The target is the bacterial transcriptional regulator IcaR.

Target sequence: MPRGKKAEVRKREIVEQFYQVIVEDGLERASLARIAERLSVSPSLLIHHFKNKDELILQLMDYILGKYAESFSAMIDAIQGSRQRISSILDLIFSREWTKTIDDRVYITCLHLGQQNNKAKRRLQGMYRIYIDMLEKEFEQYADDNPELEIEPEKLVRLIISVQEGLDIFKDLFPDDRNFQDLGSYVKPLILNILKT

Starting nanobody, numbered sequentially along the chain: QVQLVESGGGLVQAGDSLRLSCAASGRYDNVFLMGWFRQAPGKERERVASILTFNGNIDYADSVKGRFTISRDNAKRTLYLQMNTLKPEDTAVYYCAAVEPMNGYYWGQGTQVTVSS

Predicted structure:
């Protein structure tokens, strides 16, 4: 195995085990020592690939967003017609299946790290650029299929992402508030009305 | 992790019907797409039929429309593919697939369907 490919495989394995530890034990208990134990490797091997837990968290976010992009593409391939794709996108991104996959503290930690230094900030921006571009592509296709409508895909996508991210936080913060829990079903018709559908 | 096990394949004659089943086990809560794919010898794997779990949207490849029907029994955690009016061109290994946001595609081991003329 080429040297670069062996190291890349090892980094991915470490990130995958970090994800599993978070799922099982939560972020606070997901330490480099815990990951080293699961892989039967020394902690110094983990430090060789990742300088600290913060860098590992950023790598985990890259991994998560890459998986979401693959999964999003799978859904898009399974739907004919730009209107049906937009409607299904709105159903998906506000669904339980899409939003309840990882501890929100990973996401919040990444945002905090982005506030702390420009390297972390640019990495986070790059991750979200992928998500923005995927959504913009579909909304642009809808706009192209409906040229008589004055749709601003760029602004609409940023509105949708802002609402989705905010809603995920407030659903966890207010688990018994039905207005937060049901907000997704309120938002979808508003977005579809903007799209004149 | 979700695990998928297909069954129902076999050797049949052109014009016959078969029903494929796919039993899902493990964590299933985040699966948002399930489907059937197939791969004939020397060809790329292709999507045959799919269903979105969150809104029920169903899609078929053009080559199977009107002949194949996908369905799901949530209580049994089972995906079905009813294949009617089978043709030799339908000969392939058929794979069950499930998609989750974090893990992408999960695949079963596949079940062989052979349609003789």
């Amino acid at each position: 195995m080429p040297r670069g490919k062996k190291a890349e495989v090892r980094k991915r394995e470490i990130v995958e085990q970090f994800y599993q530890v978070i799922v099982e034990d939560g972020l606070e208990r997901a330490s480099l020592a815990r990951i080293a134990e699961r892989l039967s490797v020394s902690p110094s091997l983990l430090i060789h690939h990742f300088k600290n837990k913060d860098e590992l968290i950023l790598q985990l976010m890259d991994y998560i967003l890459g998986k979401y992009a693959e999964s999003f593409s799978a859904m898009i391939d399974a739907i004919q017609g730009s209107r049906q794709r937009i409607s299904s996108i709105l159903d998906l991104i506000f669904s339980r299946e899409w939003t309840k996959t990882i501890d929100d503290r990973v996401y919040i930690t990444c945002l905090h790290l982005g506030q702390q230094n420009n390297k972390a900030k640019r990495r986070l921006q790059g991750m979200y650029r992928i998500y923005i571009d995927m959504l913009e592509k579909e909304f642009e296709q809808y706009a192209d299929d409906n040229p008589e409508l004055e749709i601003e895909p760029e602004k609409l996508v940023r509105l949708i992402i802002s609402v989705q991210e905010g809603l995920d936080i407030f659903k966890d913060l207010f688990p018994d508030d039905r207005n937060f829990q049901d907000l997704g079903s309120y938002v979808k018709p508003l977005i579809l009305n903007i799209l004149k559908t | 992790q979700v695990q998928l096990v297909e069954s129902g394949g076999g050797l049949v004659q052109a014009g016959d019907s078969l029903r494929l089943s796919c039993a899902a086990s493990g964590r299933y809560d985040n699966v948002f797409l399930m489907g059937w794919f197939r791969q004939a010898p020397g060809k790329e794997r292709e999507r045959v039929a799919s269903i979105l779990t969150f809104n029920g949207n169903i899609d078929y490849a053009d080559s199977v429309k009107g002949r194949f029907t996908i369905s799901r029994d949530n209580a049994k955690r089972t995906l079905y593919l009813q294949m009617n009016t089978l043709k030799p061109e339908d000969t392939a290994v058929y794979y069950c697939a499930a998609v989750e946001p974090m893990n992408g595609y999960y695949w079963g081991q596949g079940t062989q369907v052979t349609v003789s003329s």

Every structure and binding outcome here is a computed prediction, not a measurement.

## Design 1: F32I and M102I

Q: Do F32I in CDR1 and M102I in CDR3 improve binding, or are they a liability?

A: They improve predicted binding, and this becomes the working design. I32 keeps phenylalanine's target partners, S71, L92, E97 and W98. I102 stays against the target's Y19, I64, K67 and Y68, trading Y63 for T101, while the binder's N57 gains a hydrogen bond to target Q84. Compact, branched side chains may suit these largely hydrophobic patches, but neither change can be credited alone.

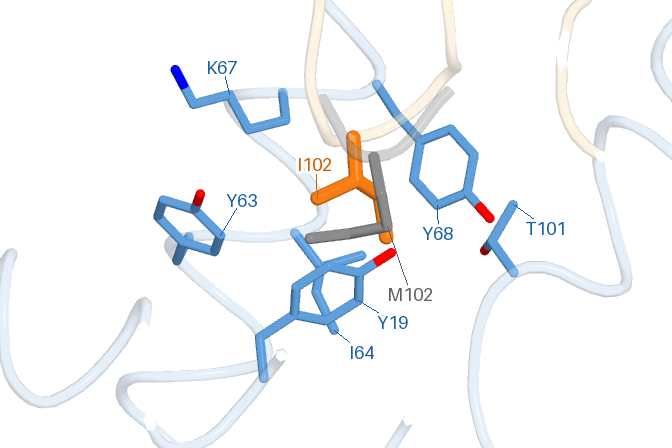
M102I near target Y19, I64, K67 and Y68, with the old side chain gray, the new one orange and target residues blue. Here and below, any dashes link polar atoms that lie close in one sampled model; the text goes by what most predictions agree on, which may be fewer bonds.

## Design 2: N57H

Q: Can N57H in CDR2 be considered beneficial?

A: Yes, it is predicted to help, and it joins the working design. Histidine still lies against target Q84, though without asparagine's hydrogen bond in this model. Its ring may offer a broader packing surface, but the contacts don't explain the gain.

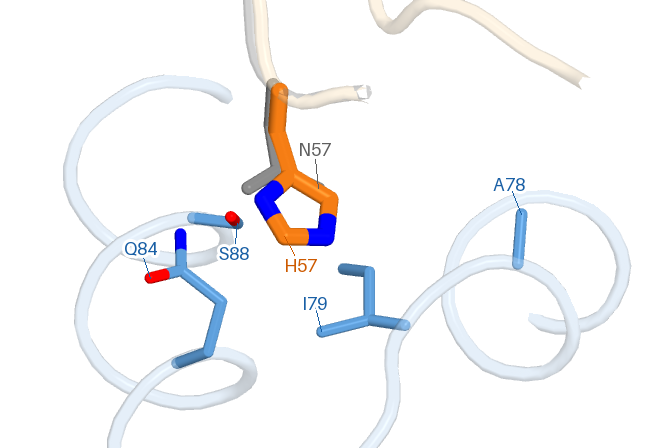
N57H with target A78, I79, Q84 and S88.

## Design 3: L52P and Y105R

Q: What is the expected affinity change for L52P in CDR2 with Y105R in CDR3?

A: A large decrease. The binder's L52 covered target M75 and I79, and its Y105 rested on target A74. The variant has no reliable modeled placement. Proline could distort CDR2, and arginine brings charge to a nonpolar contact, so either might be responsible.

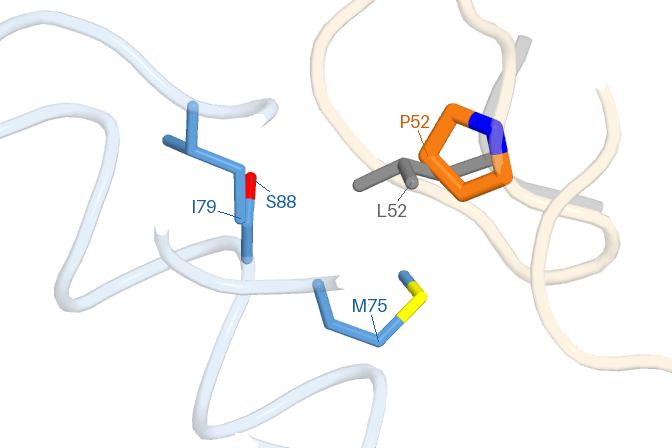
L52P with target M75, I79 and S88.

## Design 4: V31F and V99I

Q: Is binding better after V31F in CDR1 and V99I in CDR3, or not?

A: Not better; it is predicted to be about the same, so neither is kept. Position 31 only grazes target E97 as either residue, leaving the ring little to do. I99 keeps target S71 but loses A74.

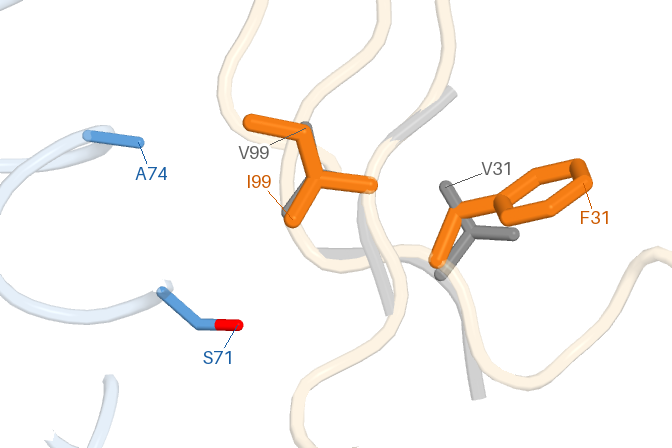
V99I and V31F, with target S71 and A74.

## Design 5: H57Q and I102W

Q: With H57Q and I102W, does the nanobody bind more or less tightly than the working design?

A: Less tightly, the model predicts. Q57 leaves target Q84 to hydrogen bond with S88. W102 keeps target Y19 but abandons I64, K67 and Y68 for T101 and the target's own I102. Tryptophan may be too bulky for isoleucine's spot, though the two changes can't be separated.

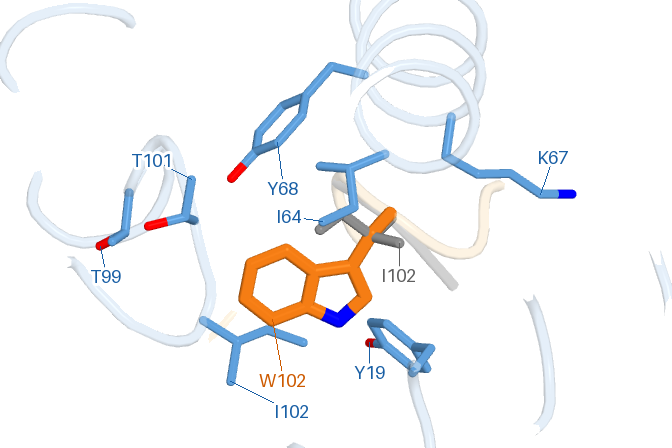
I102W with target Y19, I64, K67, Y68, T101 and I102.

## Design 6: P101Q

Q: Does P101Q in CDR3 help binding, or hurt it?

A: It hurts predicted binding. Glutamine retains proline's contacts with target Y68, W98 and T101 and its backbone hydrogen bond to S71. It even adds hydrogen bonds to T101 and the W98 backbone, while the binder's G104 gains one to S71. The contacts don't explain the loss; perhaps proline's rigid, nonpolar ring suits these aromatic neighbors better.

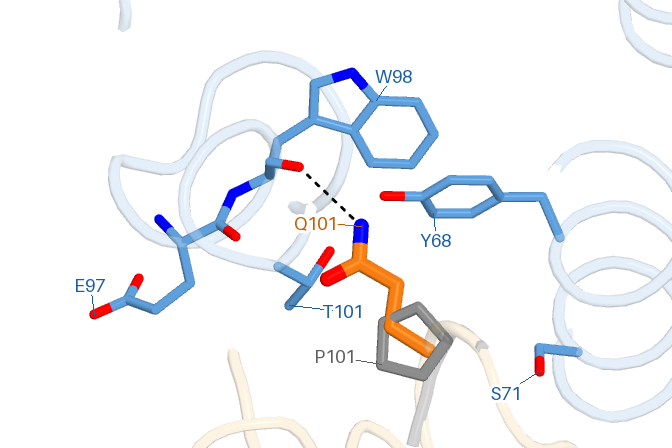
P101Q with target Y68, S71, W98 and T101.

## Design 7: N30R and D59E

Q: Are N30R in CDR1 and D59E in CDR2 beneficial?

A: No, the pair is predicted to be inconsequential and is dropped. N30 only brushed target E97 and K100, whereas R30 hydrogen bonds to the target's T99 backbone and touches T101. E59 extends from target A78 to I79 and Q80, bonding to the Q80 backbone. However, the binder's P101 loses target T101, and the cost of ordering long, flexible side chains may also offset the gains.

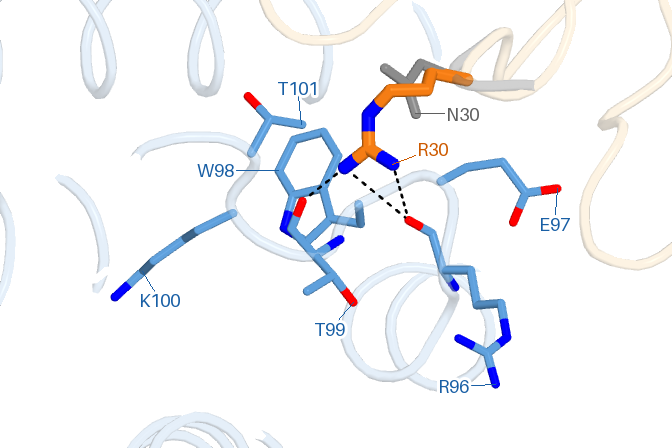
N30R with target E97, T99, K100 and T101.

## Design 8: N55L

Q: How is N55L in CDR2 expected to change affinity?

A: By a large decrease. The binder's N55 hydrogen bonds to target S88 and D91. Leucine is similar in size, but its side chain can make neither bond, and the model finds no convincing complex. As a lone change, it points to a need for asparagine's polar amide.

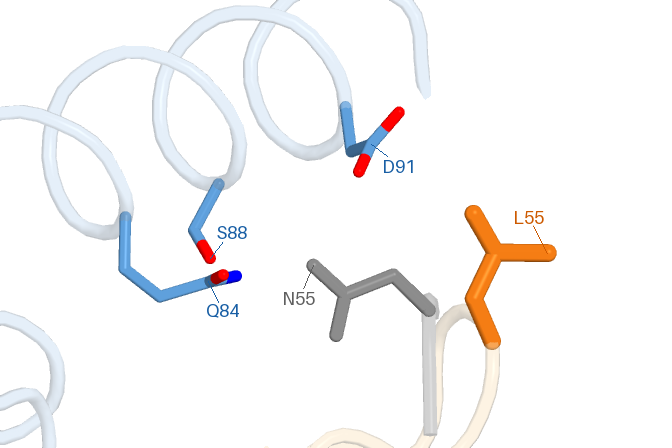
N55L laid onto the earlier design's pose, with target Q84, S88 and D91.

## Design 9: N55P and D59E

Q: Is binding better after N55P and D59E?

A: No, it is predicted to be far worse. The binder can't be placed with confidence, leaving no trustworthy view of position 55 at target S88 and D91, or 59 at A78. D59E was tolerated in design 7, so suspicion falls on proline, which lacks the amide side chain and constrains the loop.

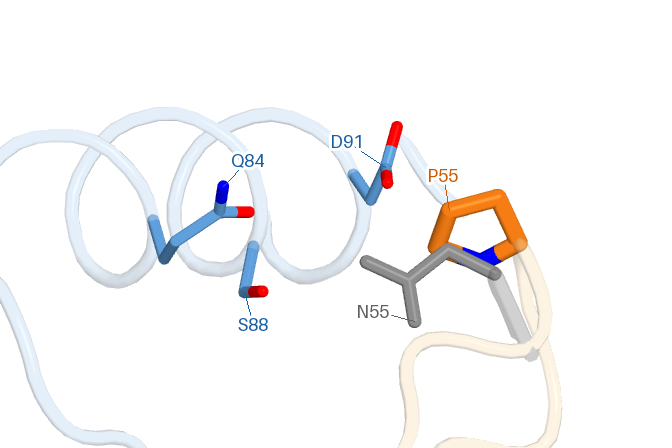
N55P with target Q84, S88 and D91.

## Design 10: N55I and I102L

Q: Do N55I and I102L make the grip tighter or looser?

A: Much looser, by prediction. I55 touches target D91 but loses the hydrogen bonds to it and S88. L102 keeps target Y19 and I64 and gains T101, but loses K67 and Y68. New contacts from the binder's I32 to target E97 and Y105 to E70 don't compensate. Both changes may contribute.

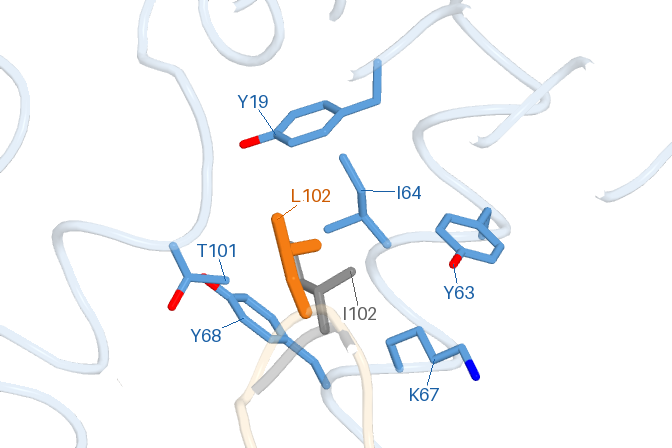
I102L with target Y19, I64, K67, Y68 and T101.

## Design 11: S50R

Q: Is S50R in CDR2 an asset or a liability?

A: A predicted liability. Serine hardly reached target A78. Arginine rests against it, forms a salt bridge with D77 and hydrogen bonds to that residue's backbone. But the binder's framework R47 loses its own hold on D77 and A78, and Y105 loses target A74. The new arginine seems to displace useful neighbors.

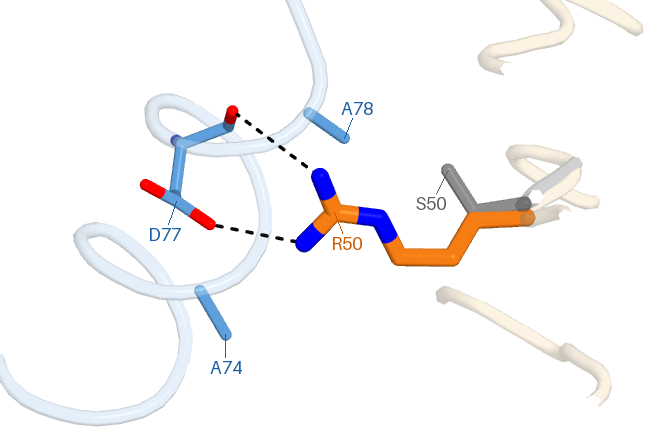
S50R with target A74, D77 and A78.

## Design 12: D29E and N55S

Q: Can D29E in CDR1 with N55S be regarded as beneficial?

A: No, the pair is predicted to be detrimental. D29 skimmed target R96 and E97, and E29 gains a backbone hydrogen bond to R96. S55 still touches target D91 but bonds to neither it nor S88. Serine is polar, yet probably too short to stand in for asparagine.

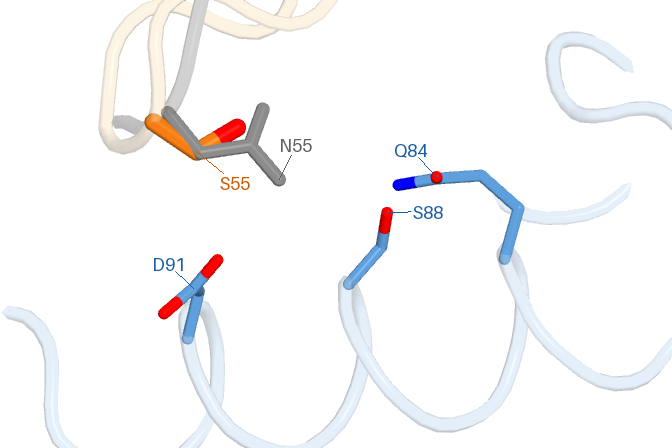
N55S with target Q84, S88 and D91.

## Design 13: I32L and N55A

Q: What affinity change is expected from I32L and N55A?

A: A steep drop. I32 sat against target S71, L92 and W98, and N55 bonded to S88 and D91, but this variant yields no dependable complex. Losing the amide fits the earlier results at position 55, so little can be concluded about leucine at 32.

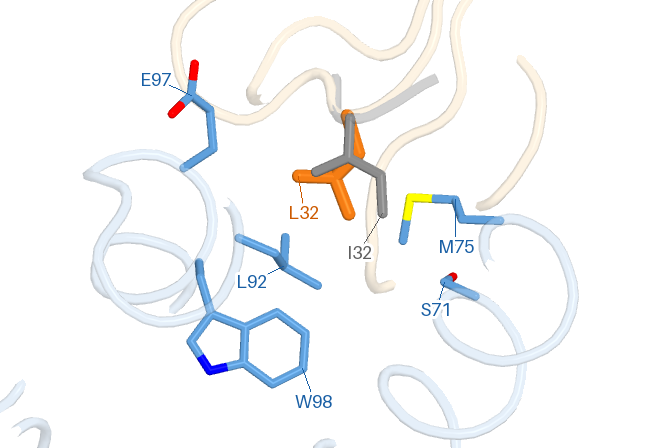
I32L with target S71, M75, L92, E97 and W98.

## Design 14: N30H and V99L

Q: Is binding better after N30H and V99L, or not?

A: Better, the model predicts, and both enter the working design. Where N30 made only glancing contact, H30 hydrogen bonds to the target's E97 backbone and lies against T101. L99 keeps target S71 and loses A74, while the binder's I32 trades S71 for E97. Histidine's new contacts are a plausible source of the gain, but neither change is tested alone.

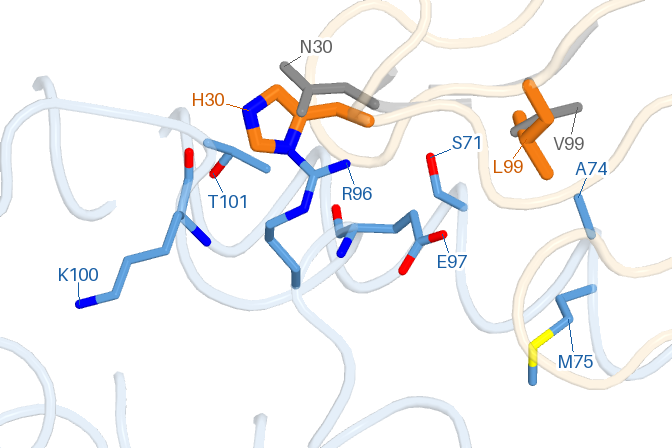
N30H and V99L with target S71, A74, E97, K100 and T101.

## Design 15: I102V

Q: Does the I102V variant bind more or less tightly?

A: About equally, by prediction, so isoleucine stays. The shorter valine loses target I64 but holds Y19, K67 and Y68, and the binder's N103 gains a hydrogen bond to target Q20. A smaller branched side chain appears to be tolerated.

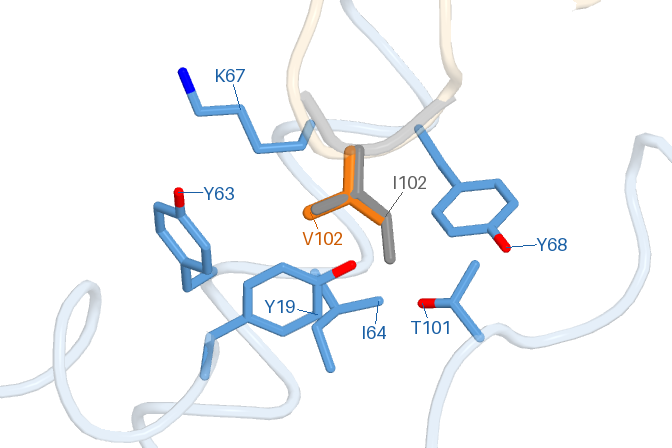
I102V with target Y19, I64, K67 and Y68.

## Design 16: H57K and I102F

Q: Do H57K and I102F improve binding, or are they a liability?

A: They are a predicted liability. In the working design, H57 now touches target I79 and hydrogen bonds to Q84, whereas K57 only grazes Q84 and S88. F102 keeps isoleucine's target partners and adds Y63. Elsewhere, the binder's R47 loses its bond to the target's D77 backbone, and L52 loses M75. The losses cluster around CDR2, hinting at lysine, though phenylalanine isn't cleared.

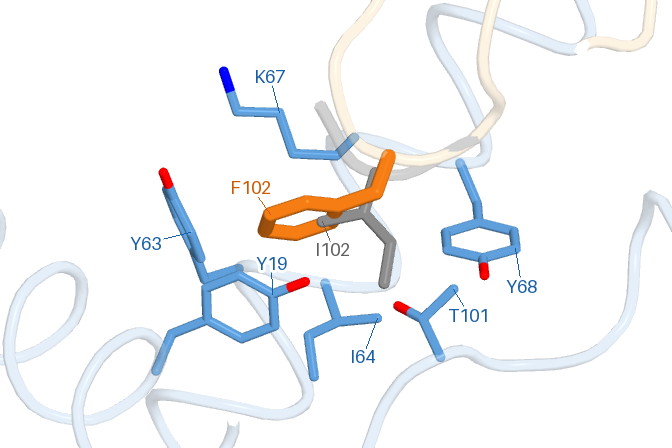
I102F with target Y19, Y63, I64, K67 and Y68.

## What IcaR wants from a binder

The best overall is design 14, which carries N30H, F32I, N57H, V99L and M102I. It is predicted to bind far better than the start, with a confidently modeled interface.

Final sequence: QVQLVESGGGLVQAGDSLRLSCAASGRYDHVILMGWFRQAPGKERERVASILTFNGHIDYADSVKGRFTISRDNAKRTLYLQMNTLKPEDTAVYYCAALEPINGYYWGQGTQVTVSS

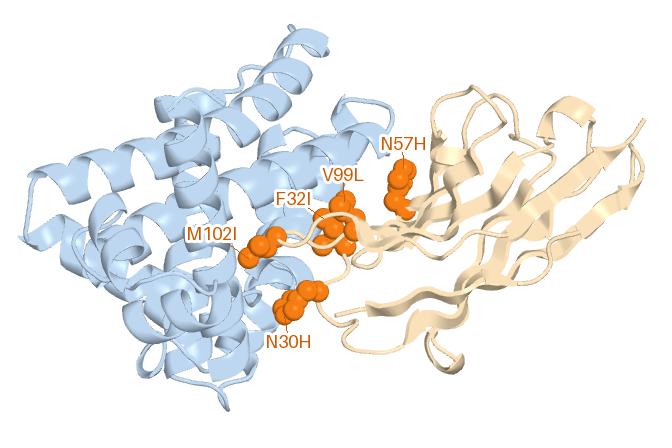
The final complex, with the target pale blue, the binder pale orange and the side chains that differ from the start as orange spheres.

The predictions most clearly favor asparagine at binder position 55, hydrogen bonding to target S88 and D91. Every design that replaces it fares worse. They also favor histidine at 57, against target Q84, and proline at 101, against Y68 and W98.

Hydrophobic side chains carry much of the remaining interface: binder I32 on target L92 and W98, L52 and the untested F54 around M75, and isoleucine or valine at 102 on Y19, K67 and Y68. H30 and L99 are favored as a pair.

The predictions argue against arginine at 50, which appears to displace the binder's R47, and, less certainly, against proline in CDR2 or aromatic bulk at 102. Extra hydrogen bonds and salt bridges are no guarantee of better predicted binding, especially when they cost existing contacts.